# Shaping a minibinder against a DUF2787 protein

The target is a DUF2787 domain-containing protein from Pasteurellaceae, and the sequence used here may represent just one domain of it.

Target sequence: MIDHNTIINSIPYPIRSFFEIESMEFEDNEQYQTAIKAFITAVDIINSHCHINKKVVLIFGSRQMQVDIDGIPFSYYIPQPALHLHIRNFIYLNVVESSTLSYESQVGAYLEELVHAFMNARNEELTHKIVELLYPCVKHSAEYGFVRR

The starting design is a 91-residue minibinder: MKKILVDISIYPDSVILTFKEEDDDISLRPLYYISEEKIEDPTGVEREGNTFILYAKNGSYRFDAEEDEPDKVENSFKLAIKLIKIKEEEQ

The site spans two stretches of the target, N47 to K54 and F118 to L134, each part helix and part loop. The binder's first strand forms hydrogen bonds with the target's N53, M119 and N120. Its first helix runs from the target's N47 across a hydrophobic patch made of M119, L126, I130, L133 and L134.

All structures and outcomes here are computed rather than measured, so even a plausible effect on binding is only a prediction. Each round alters the running best, which is replaced only when a variant scores above it.

## The binder's helix and first strand

Round 1 combines K38->R and S76->V, and the variant scores far above the starting design. Position 38, on the binder's third strand, has no lasting contact with the target as either residue. On the helix, S76 donates or accepts a hydrogen bond at the backbone of the target's H49, whereas V76 rests against its C50. A small nonpolar side chain suits a cysteine neighbor, making valine the likelier contributor, although the pair is never separated. Both substitutions are carried forward.

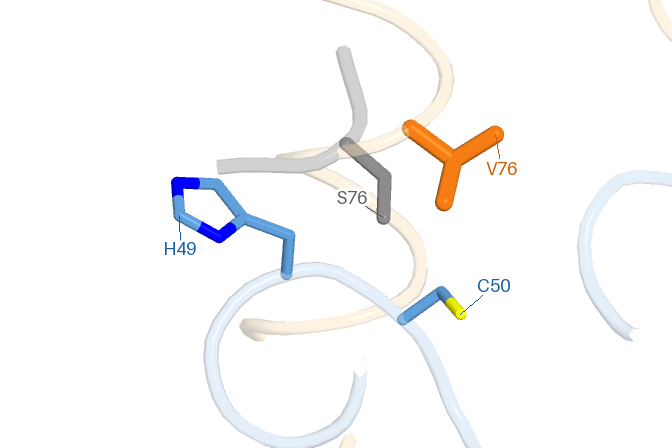
S76->V beside the target's H49 and C50, with the old side chain in gray, the new one in orange and target residues in blue. Only one of the repeated predictions is pictured each time, with dashes for its possible hydrogen bonds; a bond that most other predictions lack is treated as absent in the text.

Round 2 tries K82->Y on the helix and scores far below the running best. Lysine and tyrosine both lie against the target's L133, while the binder's L83 loses its contact with the target's K129. A rigid ring may fit here less easily than a flexible chain, but the contacts hardly account for so large a drop. K82 stays.

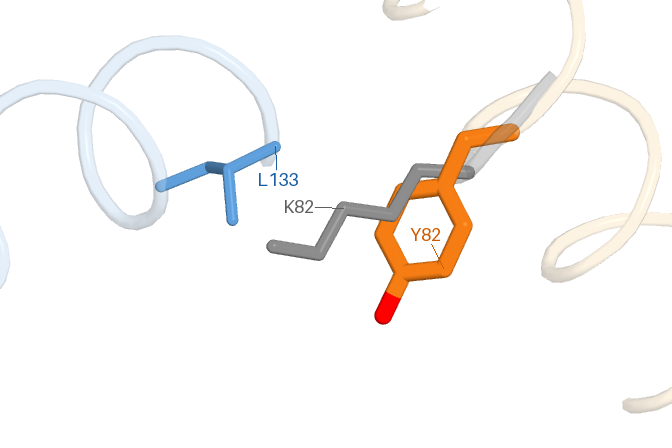
K82->Y next to the target's L133.

In round 3, L5->F on the first strand scores above the running best. Leucine has no regular partner on the target, but phenylalanine reaches H51, and the meeting of two rings plausibly helps. Nearby contacts rearrange: the binder's K72 and N75 gain hydrogen bonds to the target's backbone, while its D7 loses a salt bridge to the target's K54. F5 is kept.

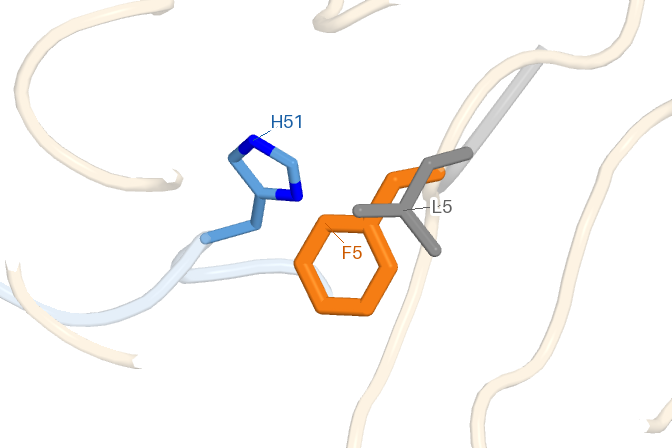
L5->F near the target's H51, with the old binder overlaid on the new pose.

Round 4 makes the helix substitution L83->A, which scores above the running best. Leucine contacts the target's L126, K129, I130 and L133; alanine retains only K129. Meanwhile the binder's D7 gains a hydrogen bond to the target's N53, and its K72 settles against C50 and H51. The smaller side chain perhaps lets the whole binder seat more comfortably, a reminder that touching more residues need not mean fitting better. A83 joins the running best.

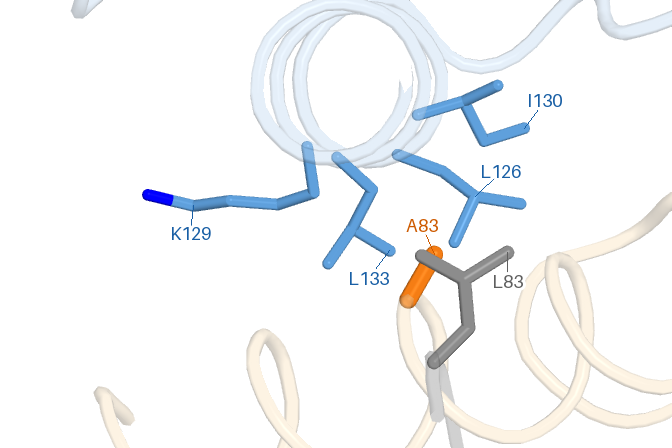
L83->A facing the target's L126, K129, I130 and L133.

## The contacts around the target's loops

With K72->R on the helix, round 5 scores about level with the running best. Lysine forms hydrogen bonds to the backbone of the target's N47 and C50 and lies along H49, C50 and H51. Arginine bonds to both the backbone and side chain of N47 and still rests on C50 and H51. Either long, positive residue seems able to serve, and K72 remains.

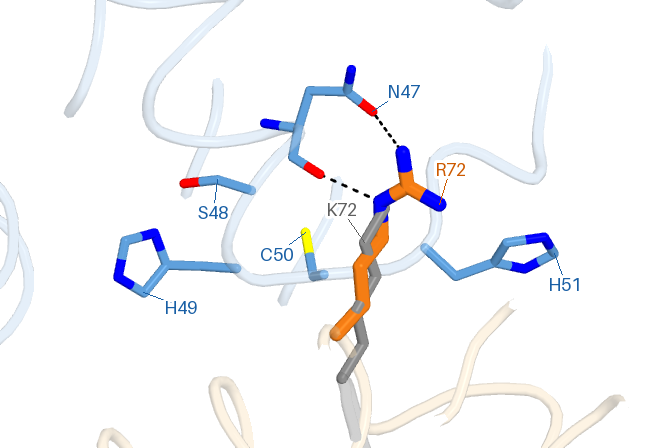
K72->R alongside the target's N47 to H51.

Round 6 introduces D7->H on the first strand and scores below the running best. Aspartate forms hydrogen bonds with the target's N53 and N120 and, in this comparison, a salt bridge with K54. Histidine only grazes the two asparagines. A compact, negative hydrogen-bond acceptor probably matches these amides and the nearby lysine better than a mostly neutral ring does. D7 is retained.

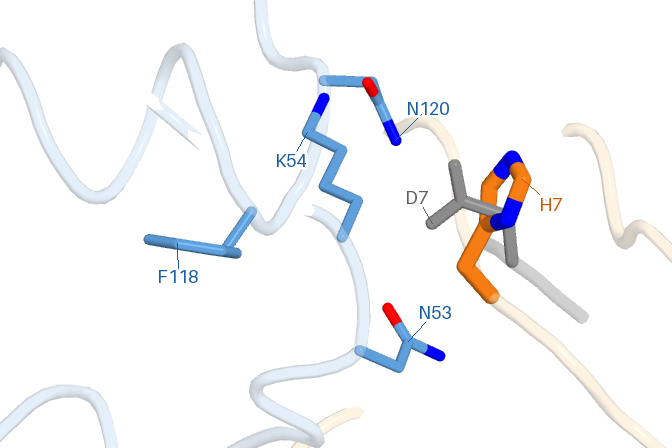
D7->H among the target's N53, K54, F118 and N120.

The substitution in round 7 is I10->W, and it scores far below the running best. Isoleucine pairs its backbone with the target's M119 and fits its side chain against M119, L126 and I130. Tryptophan loses that packing, and its backbone pairs with N120 and R122 instead. The binder's D7 also loses its hydrogen bonds to both target asparagines. The large ring apparently cannot fit the hydrophobic patch and displaces the strand, so I10 stays.

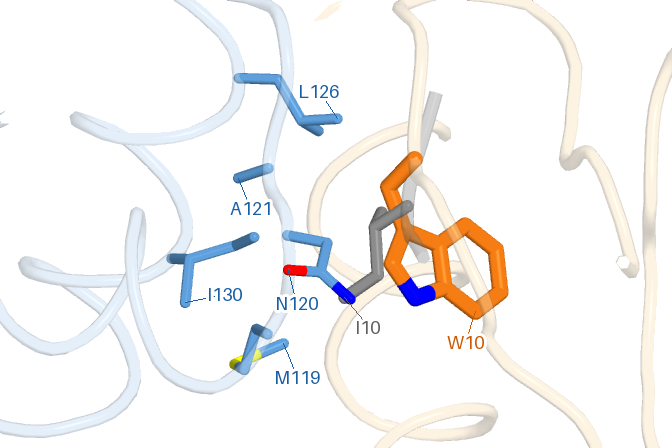
I10->W near the target's M119, N120, A121, L126 and I130.

Round 8 pairs K72->N with I86->N, both on the helix, and scores far below the running best. N72 keeps the hydrogen bonds to the backbone of the target's N47 and C50 but no longer lies against H49 or H51. I86 rests on the target's K129 and L133, whereas N86 scarcely reaches L133. Each short amide gives up nonpolar contact, and either or both could be responsible. Neither is kept.

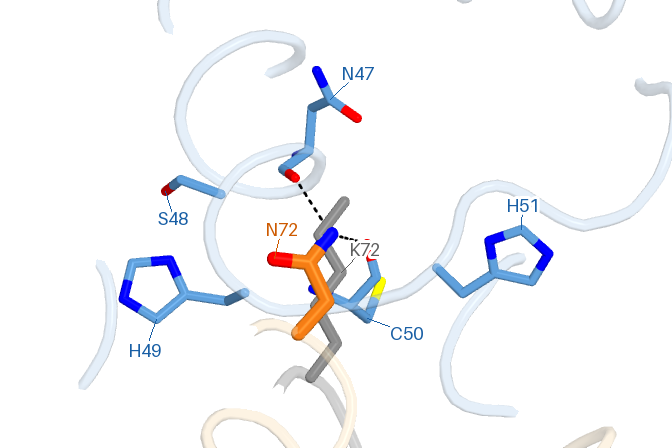
K72->N beside the target's N47 to H51.

In round 9, V6->L and K87->Y together score above the running best. On the strand, position 6 keeps its backbone hydrogen bond to the target's N53. On the helix, tyrosine lies against the target's E125 and L126 as lysine did, possibly covering the leucine better with its broad ring. The binder's P12 also gains contact with L126 as its I10 loses it. The benefit cannot be assigned to either substitution alone, and both go forward.

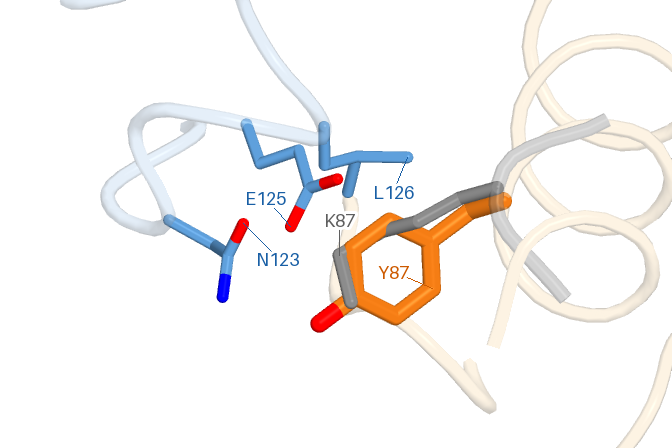
K87->Y by the target's N123, E125 and L126.

## The hydrophobic patch and the margins of the interface

Round 10 tests L79->V on the helix and scores about the same as the running best. Leucine touches the target's M119, I130, L133 and L134, while valine reaches only I130 and L134. A shorter hydrophobic side chain seems sufficient here, but it brings no advantage, and L79 remains.

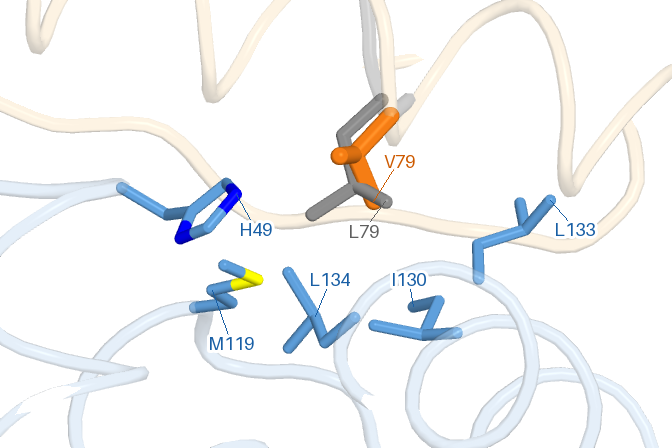
L79->V facing the target's H49, M119, I130, L133 and L134.

Round 11 places E69->L in a binder loop and scores roughly even with the running best. Glutamate both touches the target's H51 and forms a hydrogen bond with it; leucine keeps only the touch. The binder's F5 loses H51 and its L6 and D7 lose N53, while its K72 and L79 gain contacts at the target's C50 and H49. These changes may offset one another. E69 stays.

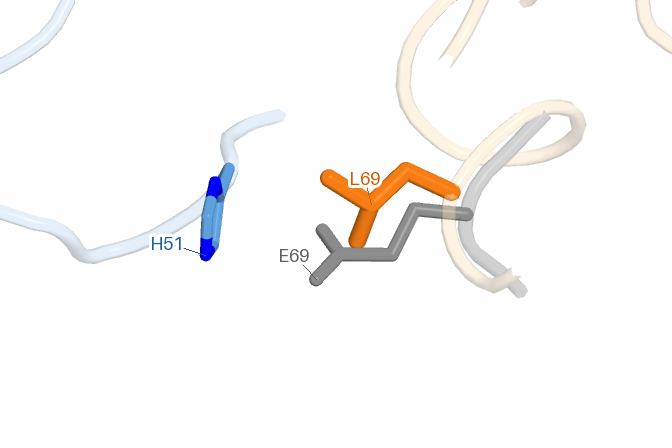
E69->L next to the target's H51.

For D24->S, in round 12, the design scores neither above nor below the running best to any real degree. This binder loop position makes no sustained contact with the target before or after, which fits the indifference to losing a charge. The substitution is dropped.

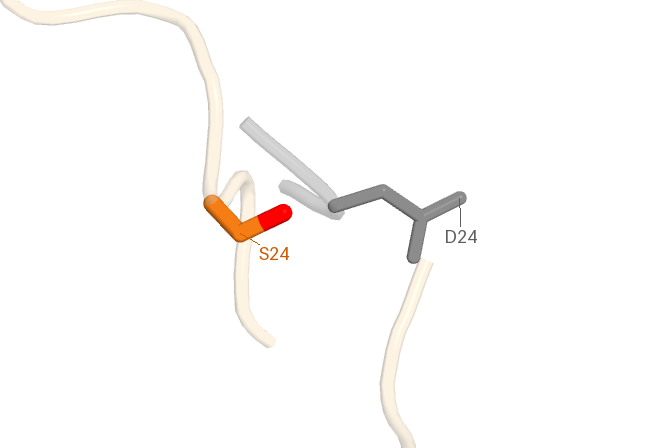
D24->S, with no target residue near enough to draw.

Round 13 brings Y11->E to the first strand and scores on a par with the running best. Both side chains merely brush the target's L126. That an aromatic ring can give way to an acid suggests this side chain contributes little, unlike its neighbor I10. Y11 is left in place.

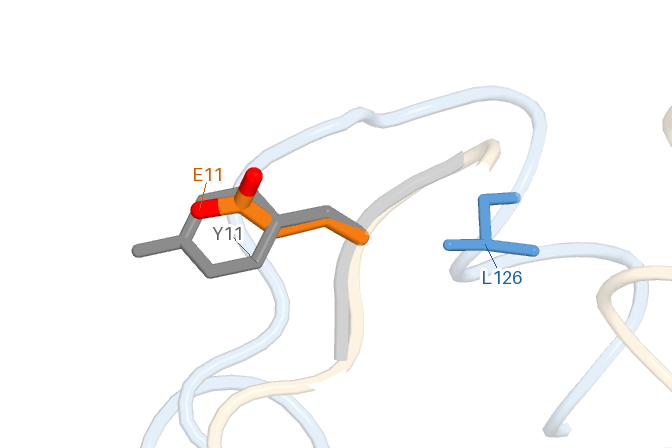
Y11->E near the target's L126.

Round 14 combines K72->R and I86->L and scores about level with the running best. Arginine reproduces the lysine's hydrogen bonds to the target's N47 and its contact with C50 and H51. Leucine keeps the target's L133 but gives up K129, which the binder's E90 now lies against. Compared with the asparagines of round 8, this pair preserves charge at 72 and hydrophobicity at 86, which may be why it is tolerated. Neither is adopted.

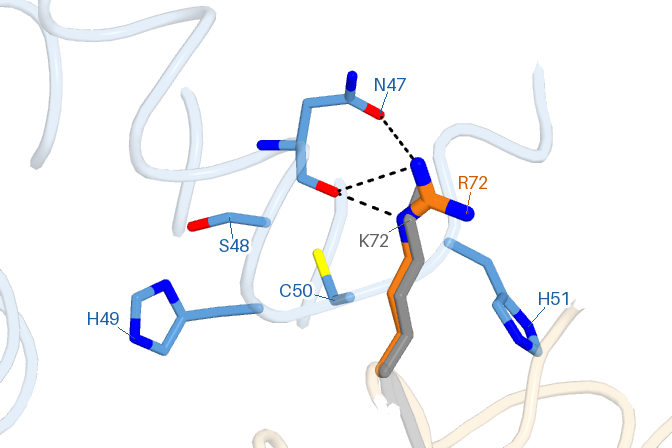
K72->R along the target's N47 to H51.

In round 15, S9->A on the first strand scores much the same as the running best. Serine and alanine each make only glancing contact with the target's M119 and N120. The serine hydroxyl bonds to N120 in the starting design but appears dispensable by this stage. S9 remains.

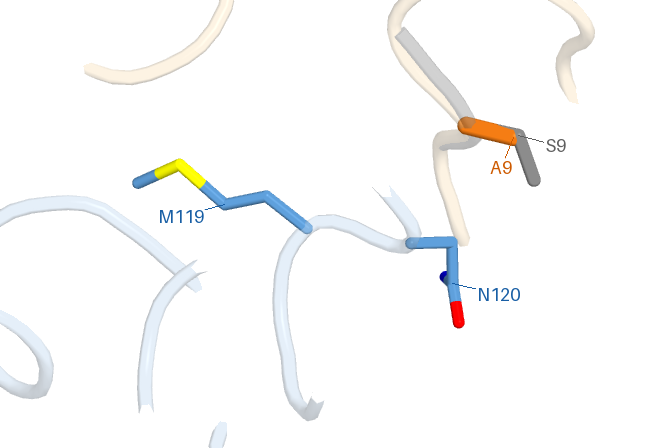
S9->A beside the target's M119 and N120.

Round 16 joins two loop substitutions, D41->N and E69->L, and scores about even with the running best. Position 41 has no persistent target contact in either form. L69 again touches the target's H51 without the glutamate's hydrogen bond, and the surrounding contacts reshuffle much as in round 11. That bond seems optional, and the running best is unchanged.

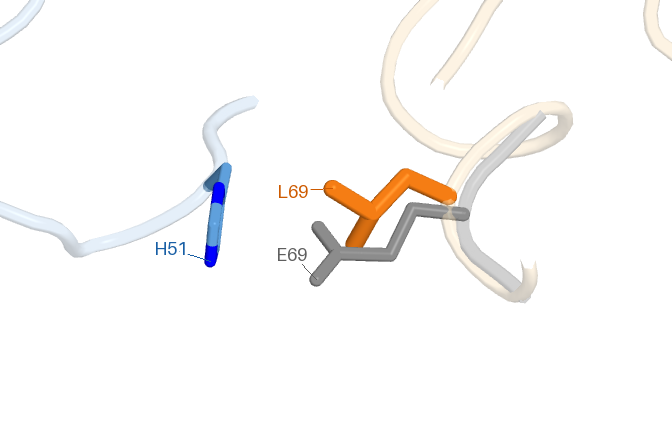
E69->L against the target's H51.

F19->L, on the binder's second strand, leaves round 17 scoring about the same as the running best. Neither residue engages the target consistently. The binder's D7 loses its hydrogen bond to the target's N53, with no evident cost. F19 stays.

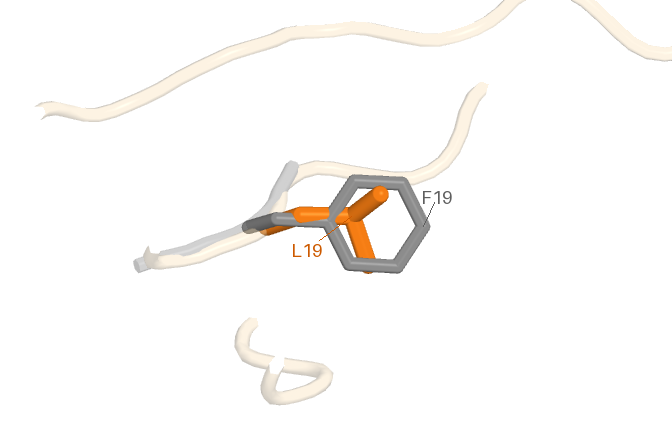
F19->L, with no target residue within drawing range.

Round 18 makes F5->W and S9->L on the first strand and scores far below the running best. W5 loses the phenylalanine's contact with the target's H51, and L9 has no stable partner. The pose shifts: the binder's L6 and D7 lose their hydrogen bonds to the target's asparagines, its I4 meets L126, and its S14 and V15 arrive at H51. Added bulk probably disrupts the strand's alignment, though which substitution does so is unresolved. Both are discarded.

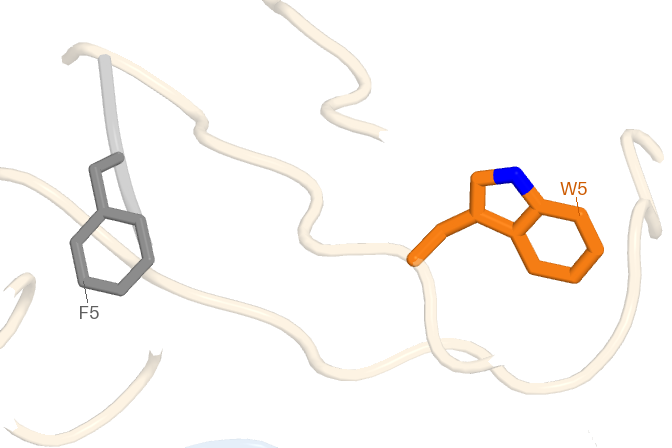
F5->W, with the old binder overlaid on the new pose and no target residue near enough to draw.

With K2->R and K82->R, round 19 scores level with the running best, or nearly so. Position 2, on the first strand, has no lasting target contact either way, and R82 lies against the target's L133 as lysine does. Set beside the tyrosine of round 2, this suggests that position 82 prefers a flexible, positive side chain. Neither substitution is kept.

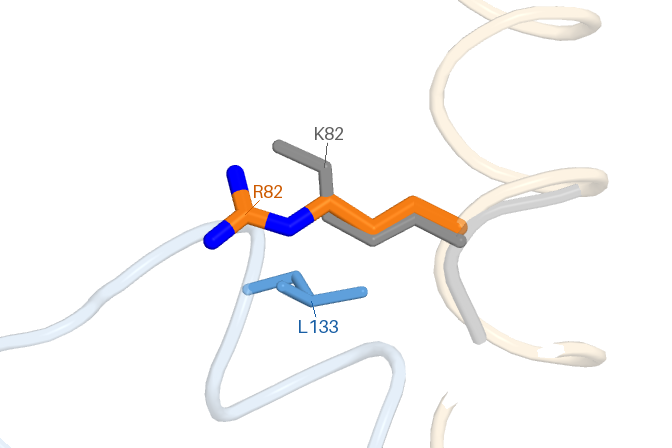
K82->R next to the target's L133.

## The whole interface

The overall best is the design from round 9, carrying L5->F, V6->L, K38->R, S76->V, L83->A and K87->Y. It scores far above the start, and its interface is predicted with confidence.

Final sequence: MKKIFLDISIYPDSVILTFKEEDDDISLRPLYYISEERIEDPTGVEREGNTFILYAKNGSYRFDAEEDEPDKVENVFKLAIKAIKIYEEEQ

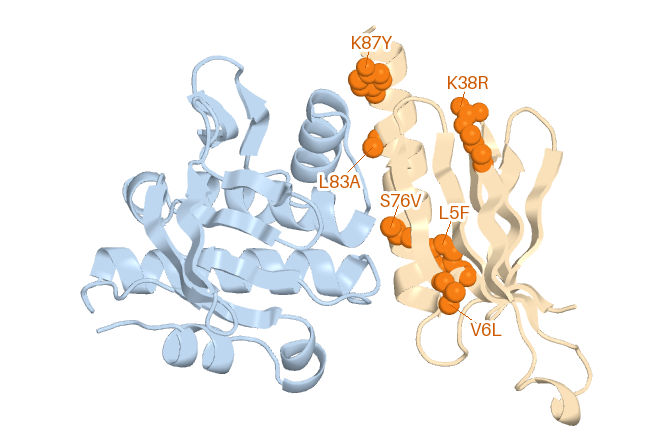
The final complex, with the target in pale blue, the binder in pale orange and side chains that differ from the start as orange spheres.

The predictions favor a binder whose first strand holds backbone hydrogen bonds from positions 6, 8 and 10 to the target's N53, N120 and M119. Along that strand they favor phenylalanine at 5 against H51, aspartate at 7 between N53 and N120, and a moderately sized hydrophobic residue at 10 against M119 and I130.

On the helix, they favor lysine or arginine at 72 beside the target's N47, C50 and H51. The target's hydrophobic patch is best met by leucine or valine at 79, a flexible, positive residue at 82, a small alanine at 83, and isoleucine or leucine at 86. Valine at 76 against C50 and tyrosine at 87 against E125 and L126 belong to favored designs, though each arrives with a second substitution. Positions 11, 19, 24 and 69 tolerate the changes tried.

The changes to avoid, on these predictions, are histidine at 7, tryptophan at 10, tyrosine at 82, asparagines at 72 and 86 together, and tryptophan at 5 combined with leucine at 9. Overall, the modelled site favors side chains that cover its nonpolar surfaces while leaving the binder's strand aligned with the target's loops.